Nanobody edits against a YCII-related protein

A phenylalanine on a helix, with both greasy and acidic neighbors, marks this site on the YCII-related protein of Bacillus cytotoxicus. The binder is a nanobody, and each mutant is compared with the working design, the best so far. Computation, rather than measurement, supplies every structure and every verdict on whether binding rises, falls or holds.

Target sequence: MFIVLLKYVKPLNVVENFLQEHVDFLDKHYKRNSFIFSGRRDPRIGGVILVNSDDEVAVQEILMEDPFYNLHLLNMPTSFHHLLTVKRVY

Starting nanobody: QVQLVESGGGLVQAGGSLRLSCAASGFTSTPGVMYWYRQAPGKEREWVAAISKYRGYTEYADSVKGRFTISRDNAKNTVYLQMNSLKPEDTAVYYCYVPDDSRYWGQGTQVTVSA

Numbering runs sequentially along each chain, and every edit is to the nanobody.

Problem: Arg103 in CDR3 forms a salt bridge with target Glu61 and lies against target Met64. What does Arg103Ser do?

Solution: The calculation rates it about level, and the working design stays. Serine makes no lasting target contact, so arginine's contacts seem dispensable.

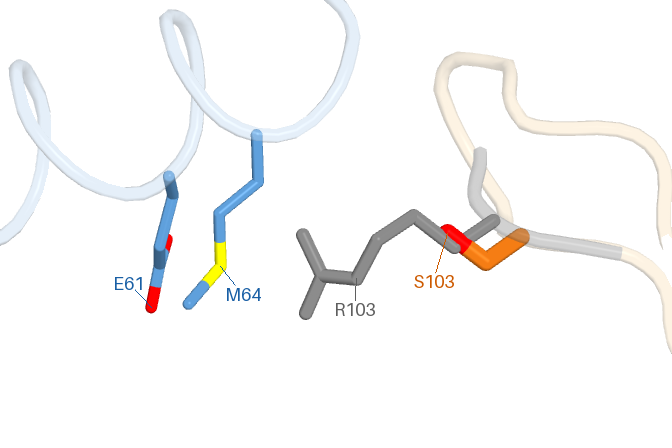
Arg103Ser near target Glu61 and Met64, with the old side chain gray, the new one orange and target residues blue. Only one of the repeated predictions is pictured each time, with dashes for its possible hydrogen bonds; the text goes by what most predictions agree on, which may be fewer bonds.

Problem: Val33 in CDR1 sits against target Phe18, Glu21 and Pro67. How does Val33Phe fare?

Solution: It is strongly disfavored by the calculation. No reliable binding arrangement emerges, perhaps because the ring cannot fit where valine does.

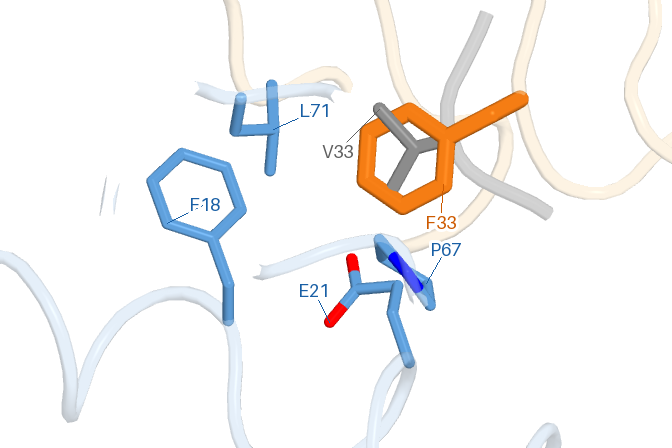
Val33Phe with target Phe18, Glu21, Pro67 and Leu71.

Problem: Tyr57 in CDR2 rests on target Asn17. What comes of Tyr57Trp?

Solution: The calculation disfavors it. The complex cannot be modelled with confidence, leaving no contacts to explain why.

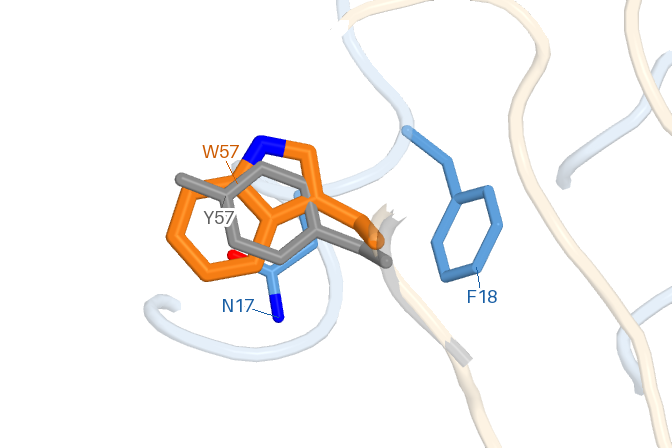
Tyr57Trp beside target Asn17 and Phe18.

Problem: Asp100 in CDR3 has a backbone hydrogen bond with target Lys28. What about Asp100Val?

Solution: Predicted binding hardly moves, and the edit is dropped. Valine only grazes target Lys28 and Glu65, while binder Asp101 gains a backbone hydrogen bond to Glu65, possibly compensating.

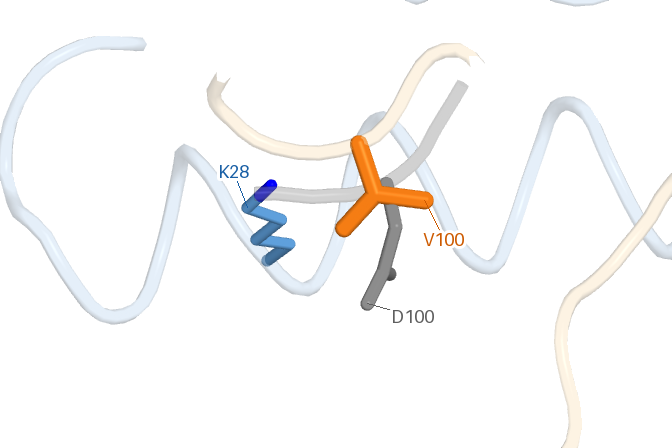
Asp100Val near target Lys28.

Problem: Glu59 in CDR2 lies against target Val14 and Phe18. What follows from Glu59Met?

Solution: This mutant is favored by the calculation and becomes the working design. Methionine keeps both contacts and also reaches target Leu71 and Leu73. A flexible nonpolar chain probably suits this greasy patch better than a carboxylate, which is costly to shield from water. Elsewhere, binder Asp100 gains a salt bridge with target Lys28.

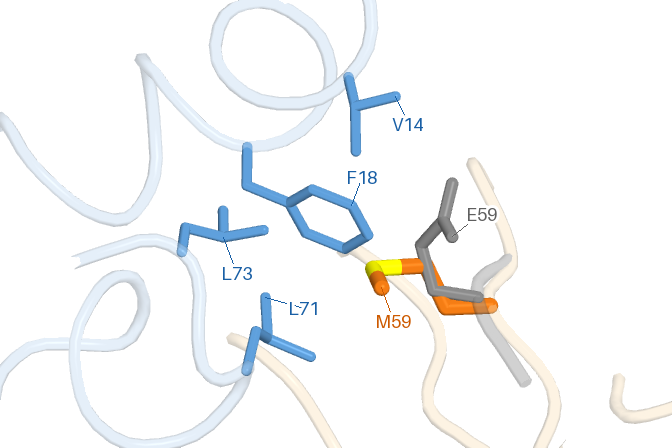
Glu59Met among target Val14, Phe18, Leu71 and Leu73.

Problem: Tyr54 in CDR2 covers target Gln20, Glu21 and Asp24, hydrogen bonding to Asp24 and, through a backbone link, to Glu21. How does Tyr54Phe compare?

Solution: The calculation sees little difference, so tyrosine stays. Only the bond to Asp24 disappears, suggesting that the ring matters more than its hydroxyl.

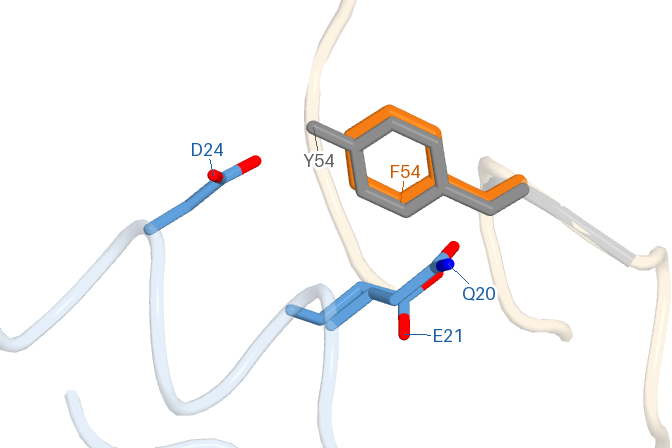
Tyr54Phe against target Gln20, Glu21 and Asp24.

Problem: Tyr97 in CDR3 just brushes target Asn70 in the working design. What does Tyr97Thr do?

Solution: The edit is disfavored. Threonine has no stable target contact, and binder Arg103 loses its salt bridge with target Glu61. The ring may help support CDR3, though the contacts do not settle this.

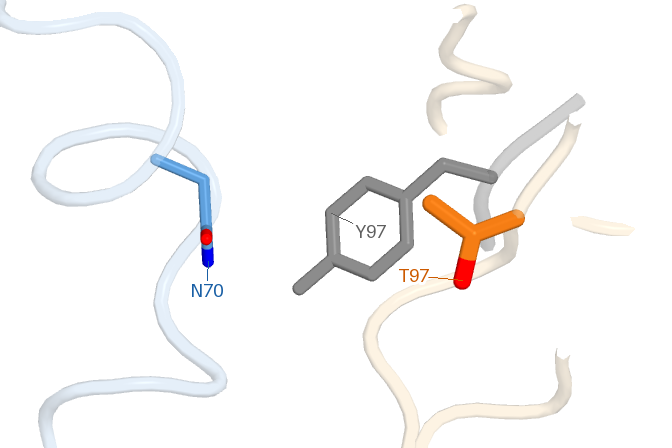
Tyr97Thr near target Asn70.

Problem: Tyr35 in CDR1 leans on target Asn70 and Leu71. What happens with Tyr35Glu?

Solution: The calculation disfavors the swap. Glutamate touches only Leu71, which binder Met59 no longer reaches. A charge is probably a poor substitute for a ring beside this leucine.

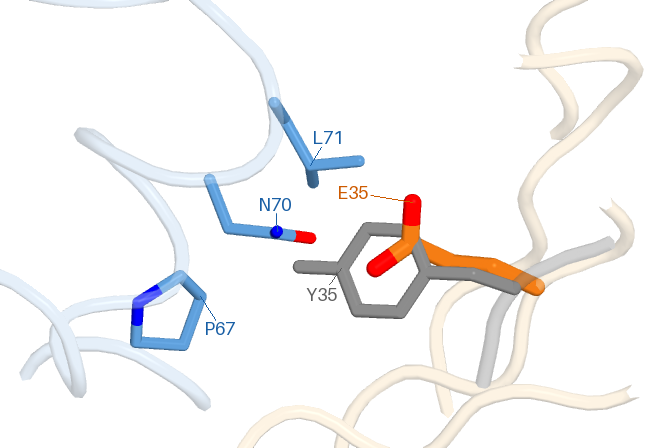
Tyr35Glu with target Pro67, Asn70 and Leu71.

Problem: Tyr54 spans target Gln20, Glu21 and Asp24. How is Tyr54Lys judged?

Solution: It is disfavored, despite the nearby acids. Lysine merely skims Gln20 and Glu21, and binder Lys53 loses its hold on Glu21. Since phenylalanine is tolerated, a flat ring seems to be what this helix surface needs.

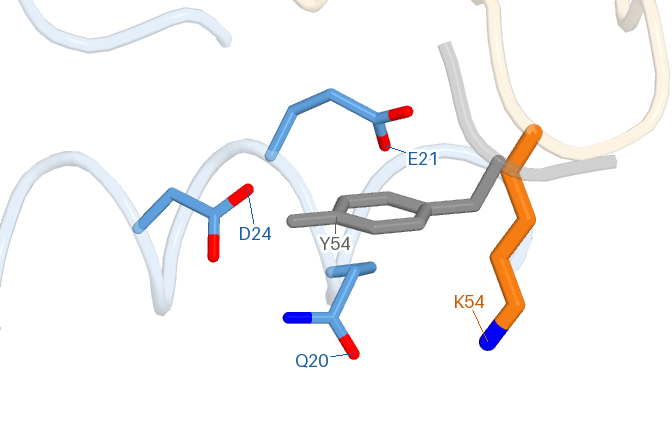
Tyr54Lys beside target Gln20, Glu21 and Asp24.

Problem: Asp100 now forms a salt bridge with target Lys28. What comes of Asp100Arg?

Solution: This mutant is disfavored by the calculation. The bridge goes, and arginine makes only glancing contact with target Lys28 and Glu65. Neutral valine was tolerated earlier, so a positive charge near Lys28 may be the trouble.

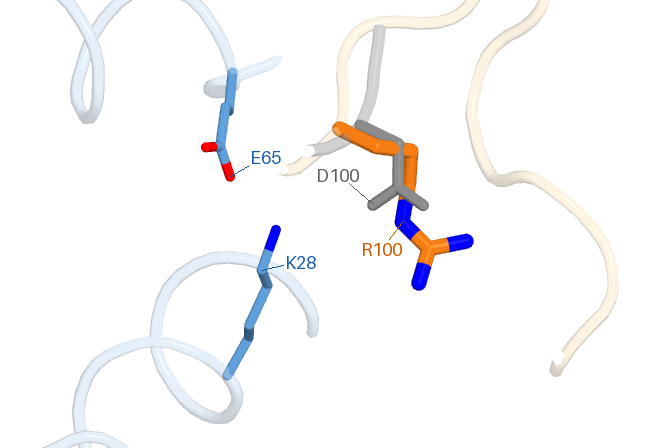
Asp100Arg near target Lys28 and Glu65.

Problem: Arg103 pairs with target Glu61. What does Arg103Lys change?

Solution: The calculation is indifferent, and arginine remains. Lysine lies on target Met64 without the salt bridge, which again appears to contribute little.

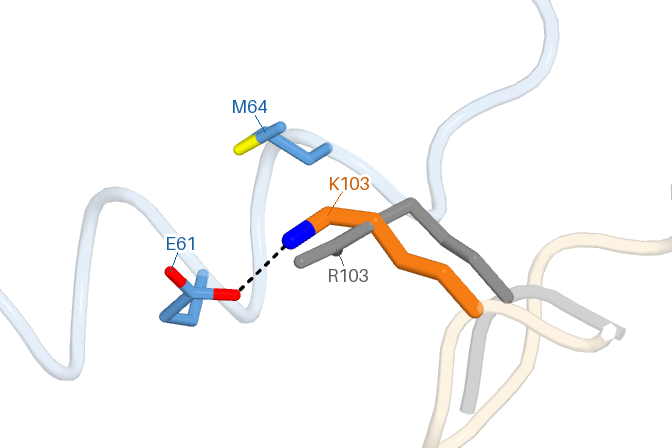
Arg103Lys with target Glu61 and Met64.

Problem: Ser52 in CDR2 sits against target Phe18. How does Ser52Lys fare?

Solution: The calculation disfavors it heavily. Lysine touches Phe18, forms a salt bridge with target Glu21 and hydrogen bonds to the backbone of target Asn17. Yet binder Lys53 loses Glu21, and binder Val33 loses target Pro67. The long chain likely pushes its neighbors out of place.

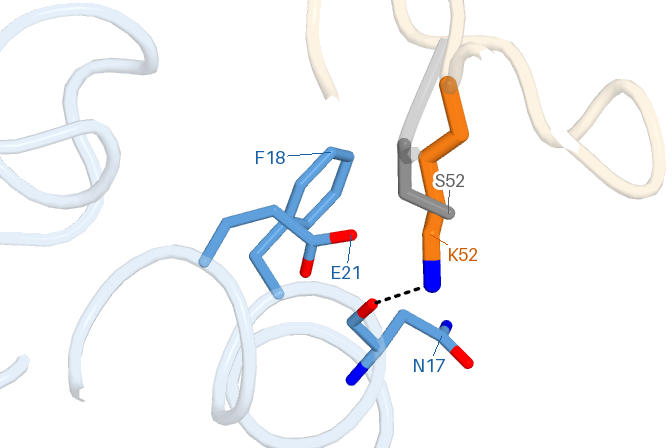
Ser52Lys among target Asn17, Phe18 and Glu21.

Problem: Tyr57 lies on target Asn17. What about Tyr57Leu?

Solution: Leucine is disfavored. It touches target Asn17 and Phe18, but binder Val33 slips off target Phe18 and Pro67, and binder Lys53 loses its backbone bond to target Glu21. Those losses may outweigh the local gain.

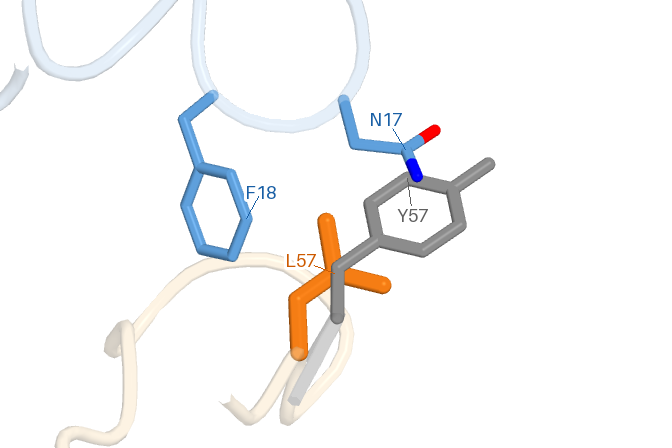
Tyr57Leu beside target Asn17 and Phe18.

Problem: Val33 still meets target Phe18, Glu21 and Pro67. What does Val33Phe do with Met59 in place?

Solution: Once again it is strongly disfavored, with no dependable model of the complex. Crowding remains the likely cause.

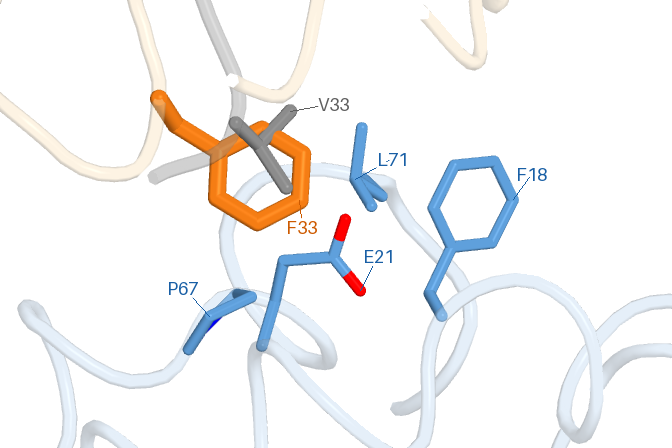
Val33Phe near target Phe18, Glu21, Pro67 and Leu71.

Problem: Ile51 in CDR2 has only a faint contact with target Phe18. What follows from Ile51Asn?

Solution: The calculation disfavors this edit. Asparagine makes no persistent target contact, and binder Lys53 stops resting on target Glu21. Isoleucine here usually faces the nanobody's core, so a polar replacement may unsettle the loop.

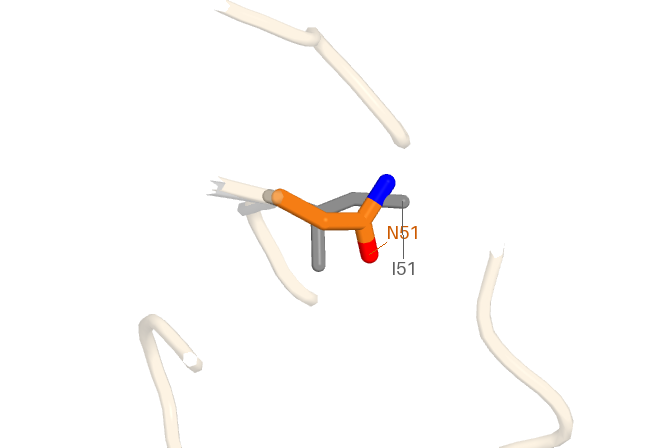
Ile51Asn, with no target residue close enough to draw.

Problem: Tyr57 contacts target Asn17. How does Tyr57Arg compare?

Solution: It comes out roughly even and is not kept. Arginine forms a salt bridge with target Glu21, while binder Lys53 loses its backbone bond there. The bridge, which leucine and tryptophan cannot offer, may offset that loss.

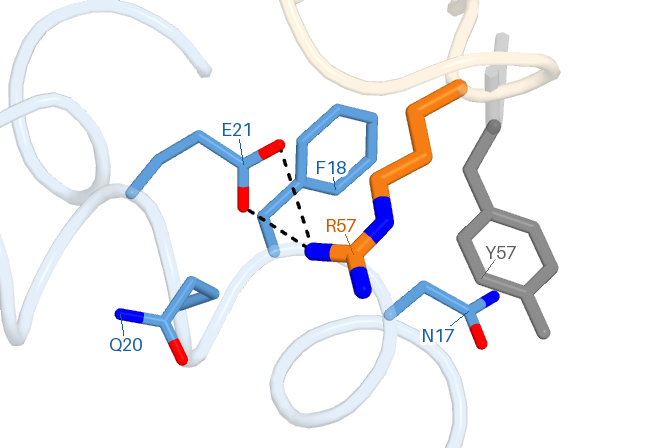
Tyr57Arg with target Asn17, Phe18, Gln20 and Glu21.

Problem: Lys53 in CDR2 rests on target Glu21 and has a backbone hydrogen bond with it. What does Lys53Pro do?

Solution: Proline is disfavored by the calculation. It still touches Glu21, but both it and binder Tyr54 lose their backbone bonds there. Proline has no amide hydrogen to donate and probably distorts the loop.

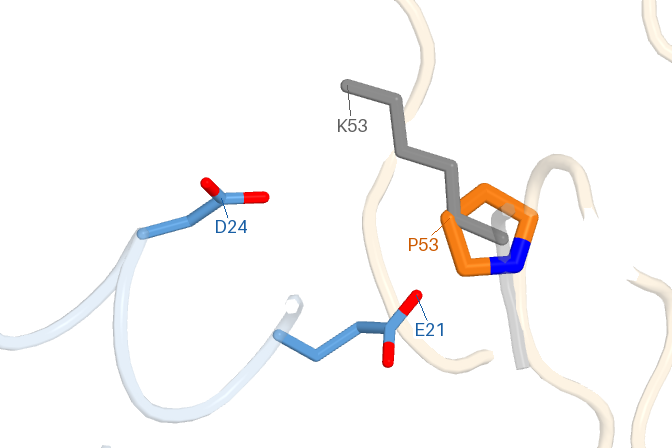
Lys53Pro near target Glu21 and Asp24.

Problem: Ser52 abuts target Phe18. What happens with Ser52Gly?

Solution: The calculation favors it, and it joins Met59 in the working design. Glycine scarcely touches target Phe18 and Glu21, while binder Tyr57 gains contact with Phe18 and binder Val33 trades Phe18 for target Leu71. Given the result with lysine, space seems valuable here, perhaps letting the neighbors settle.

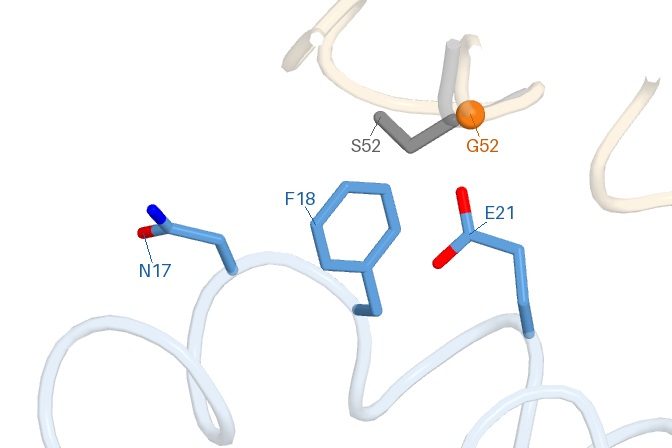
Ser52Gly beside target Asn17, Phe18 and Glu21.

Problem: Tyr97 hydrogen bonds to target Asn70 in this working design. How does Tyr97Phe fare?

Solution: The mutant is favored and carried forward. Phenylalanine only grazes Asn70, and binder Arg103 exchanges its salt bridge with target Glu61 for hydrogen bonds to Asn70 and the backbone of target Met64. Considering threonine's result, the ring seems useful, while removing the hydroxyl may free Asn70 for another partner.

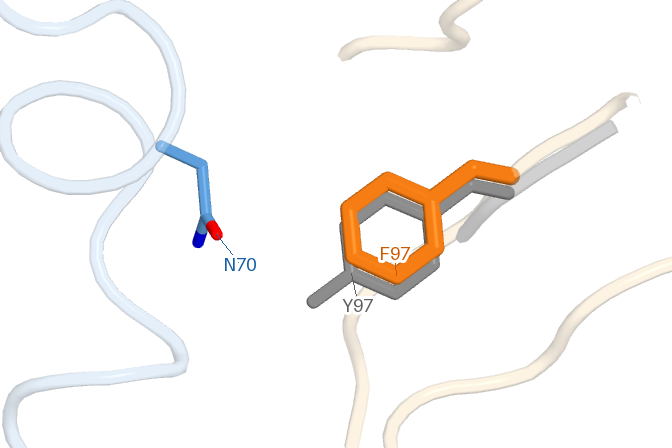
Tyr97Phe near target Asn70.

The best design overall carries Ser52Gly + Glu59Met + Tyr97Phe. The calculation favors it over the start by a wide margin and models its interface with confidence.

Final nanobody: QVQLVESGGGLVQAGGSLRLSCAASGFTSTPGVMYWYRQAPGKEREWVAAIGKYRGYTMYADSVKGRFTISRDNAKNTVYLQMNSLKPEDTAVYYCFVPDDSRYWGQGTQVTVSA

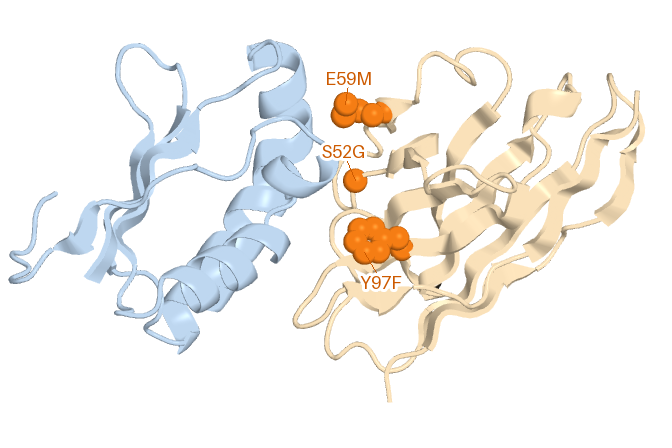
The final complex, with the target pale blue, the binder pale orange and side chains that differ from the start as orange spheres.

The predictions favor nonpolar cover for the target's Val14, Phe18, Leu71 and Leu73, supplied by methionine at binder position 59. Beside it, they favor a compact valine at binder 33 against target Pro67 and Leu71, and tyrosine at binder 35 against target Asn70 and Leu71. Along the helix bearing target Glu21, the binder does best with glycine at 52, backbone hydrogen bonds from 53 and 54, a ring at 54, and tyrosine or arginine at 57. Binder 51 prefers isoleucine to asparagine, and 97 prefers phenylalanine. In CDR3, Asp100 and Asp101 meet the target's Lys28, with Asp101 also reaching target Arg32, while binder 103 tolerated both substitutions tried.

The predictions argue against bulk at binder 33 or 52, proline at 53, tryptophan or leucine at 57, loss of the ring at 35, 54 or 97, and arginine at 100. A new salt bridge is not expected to help when it displaces the contacts around it.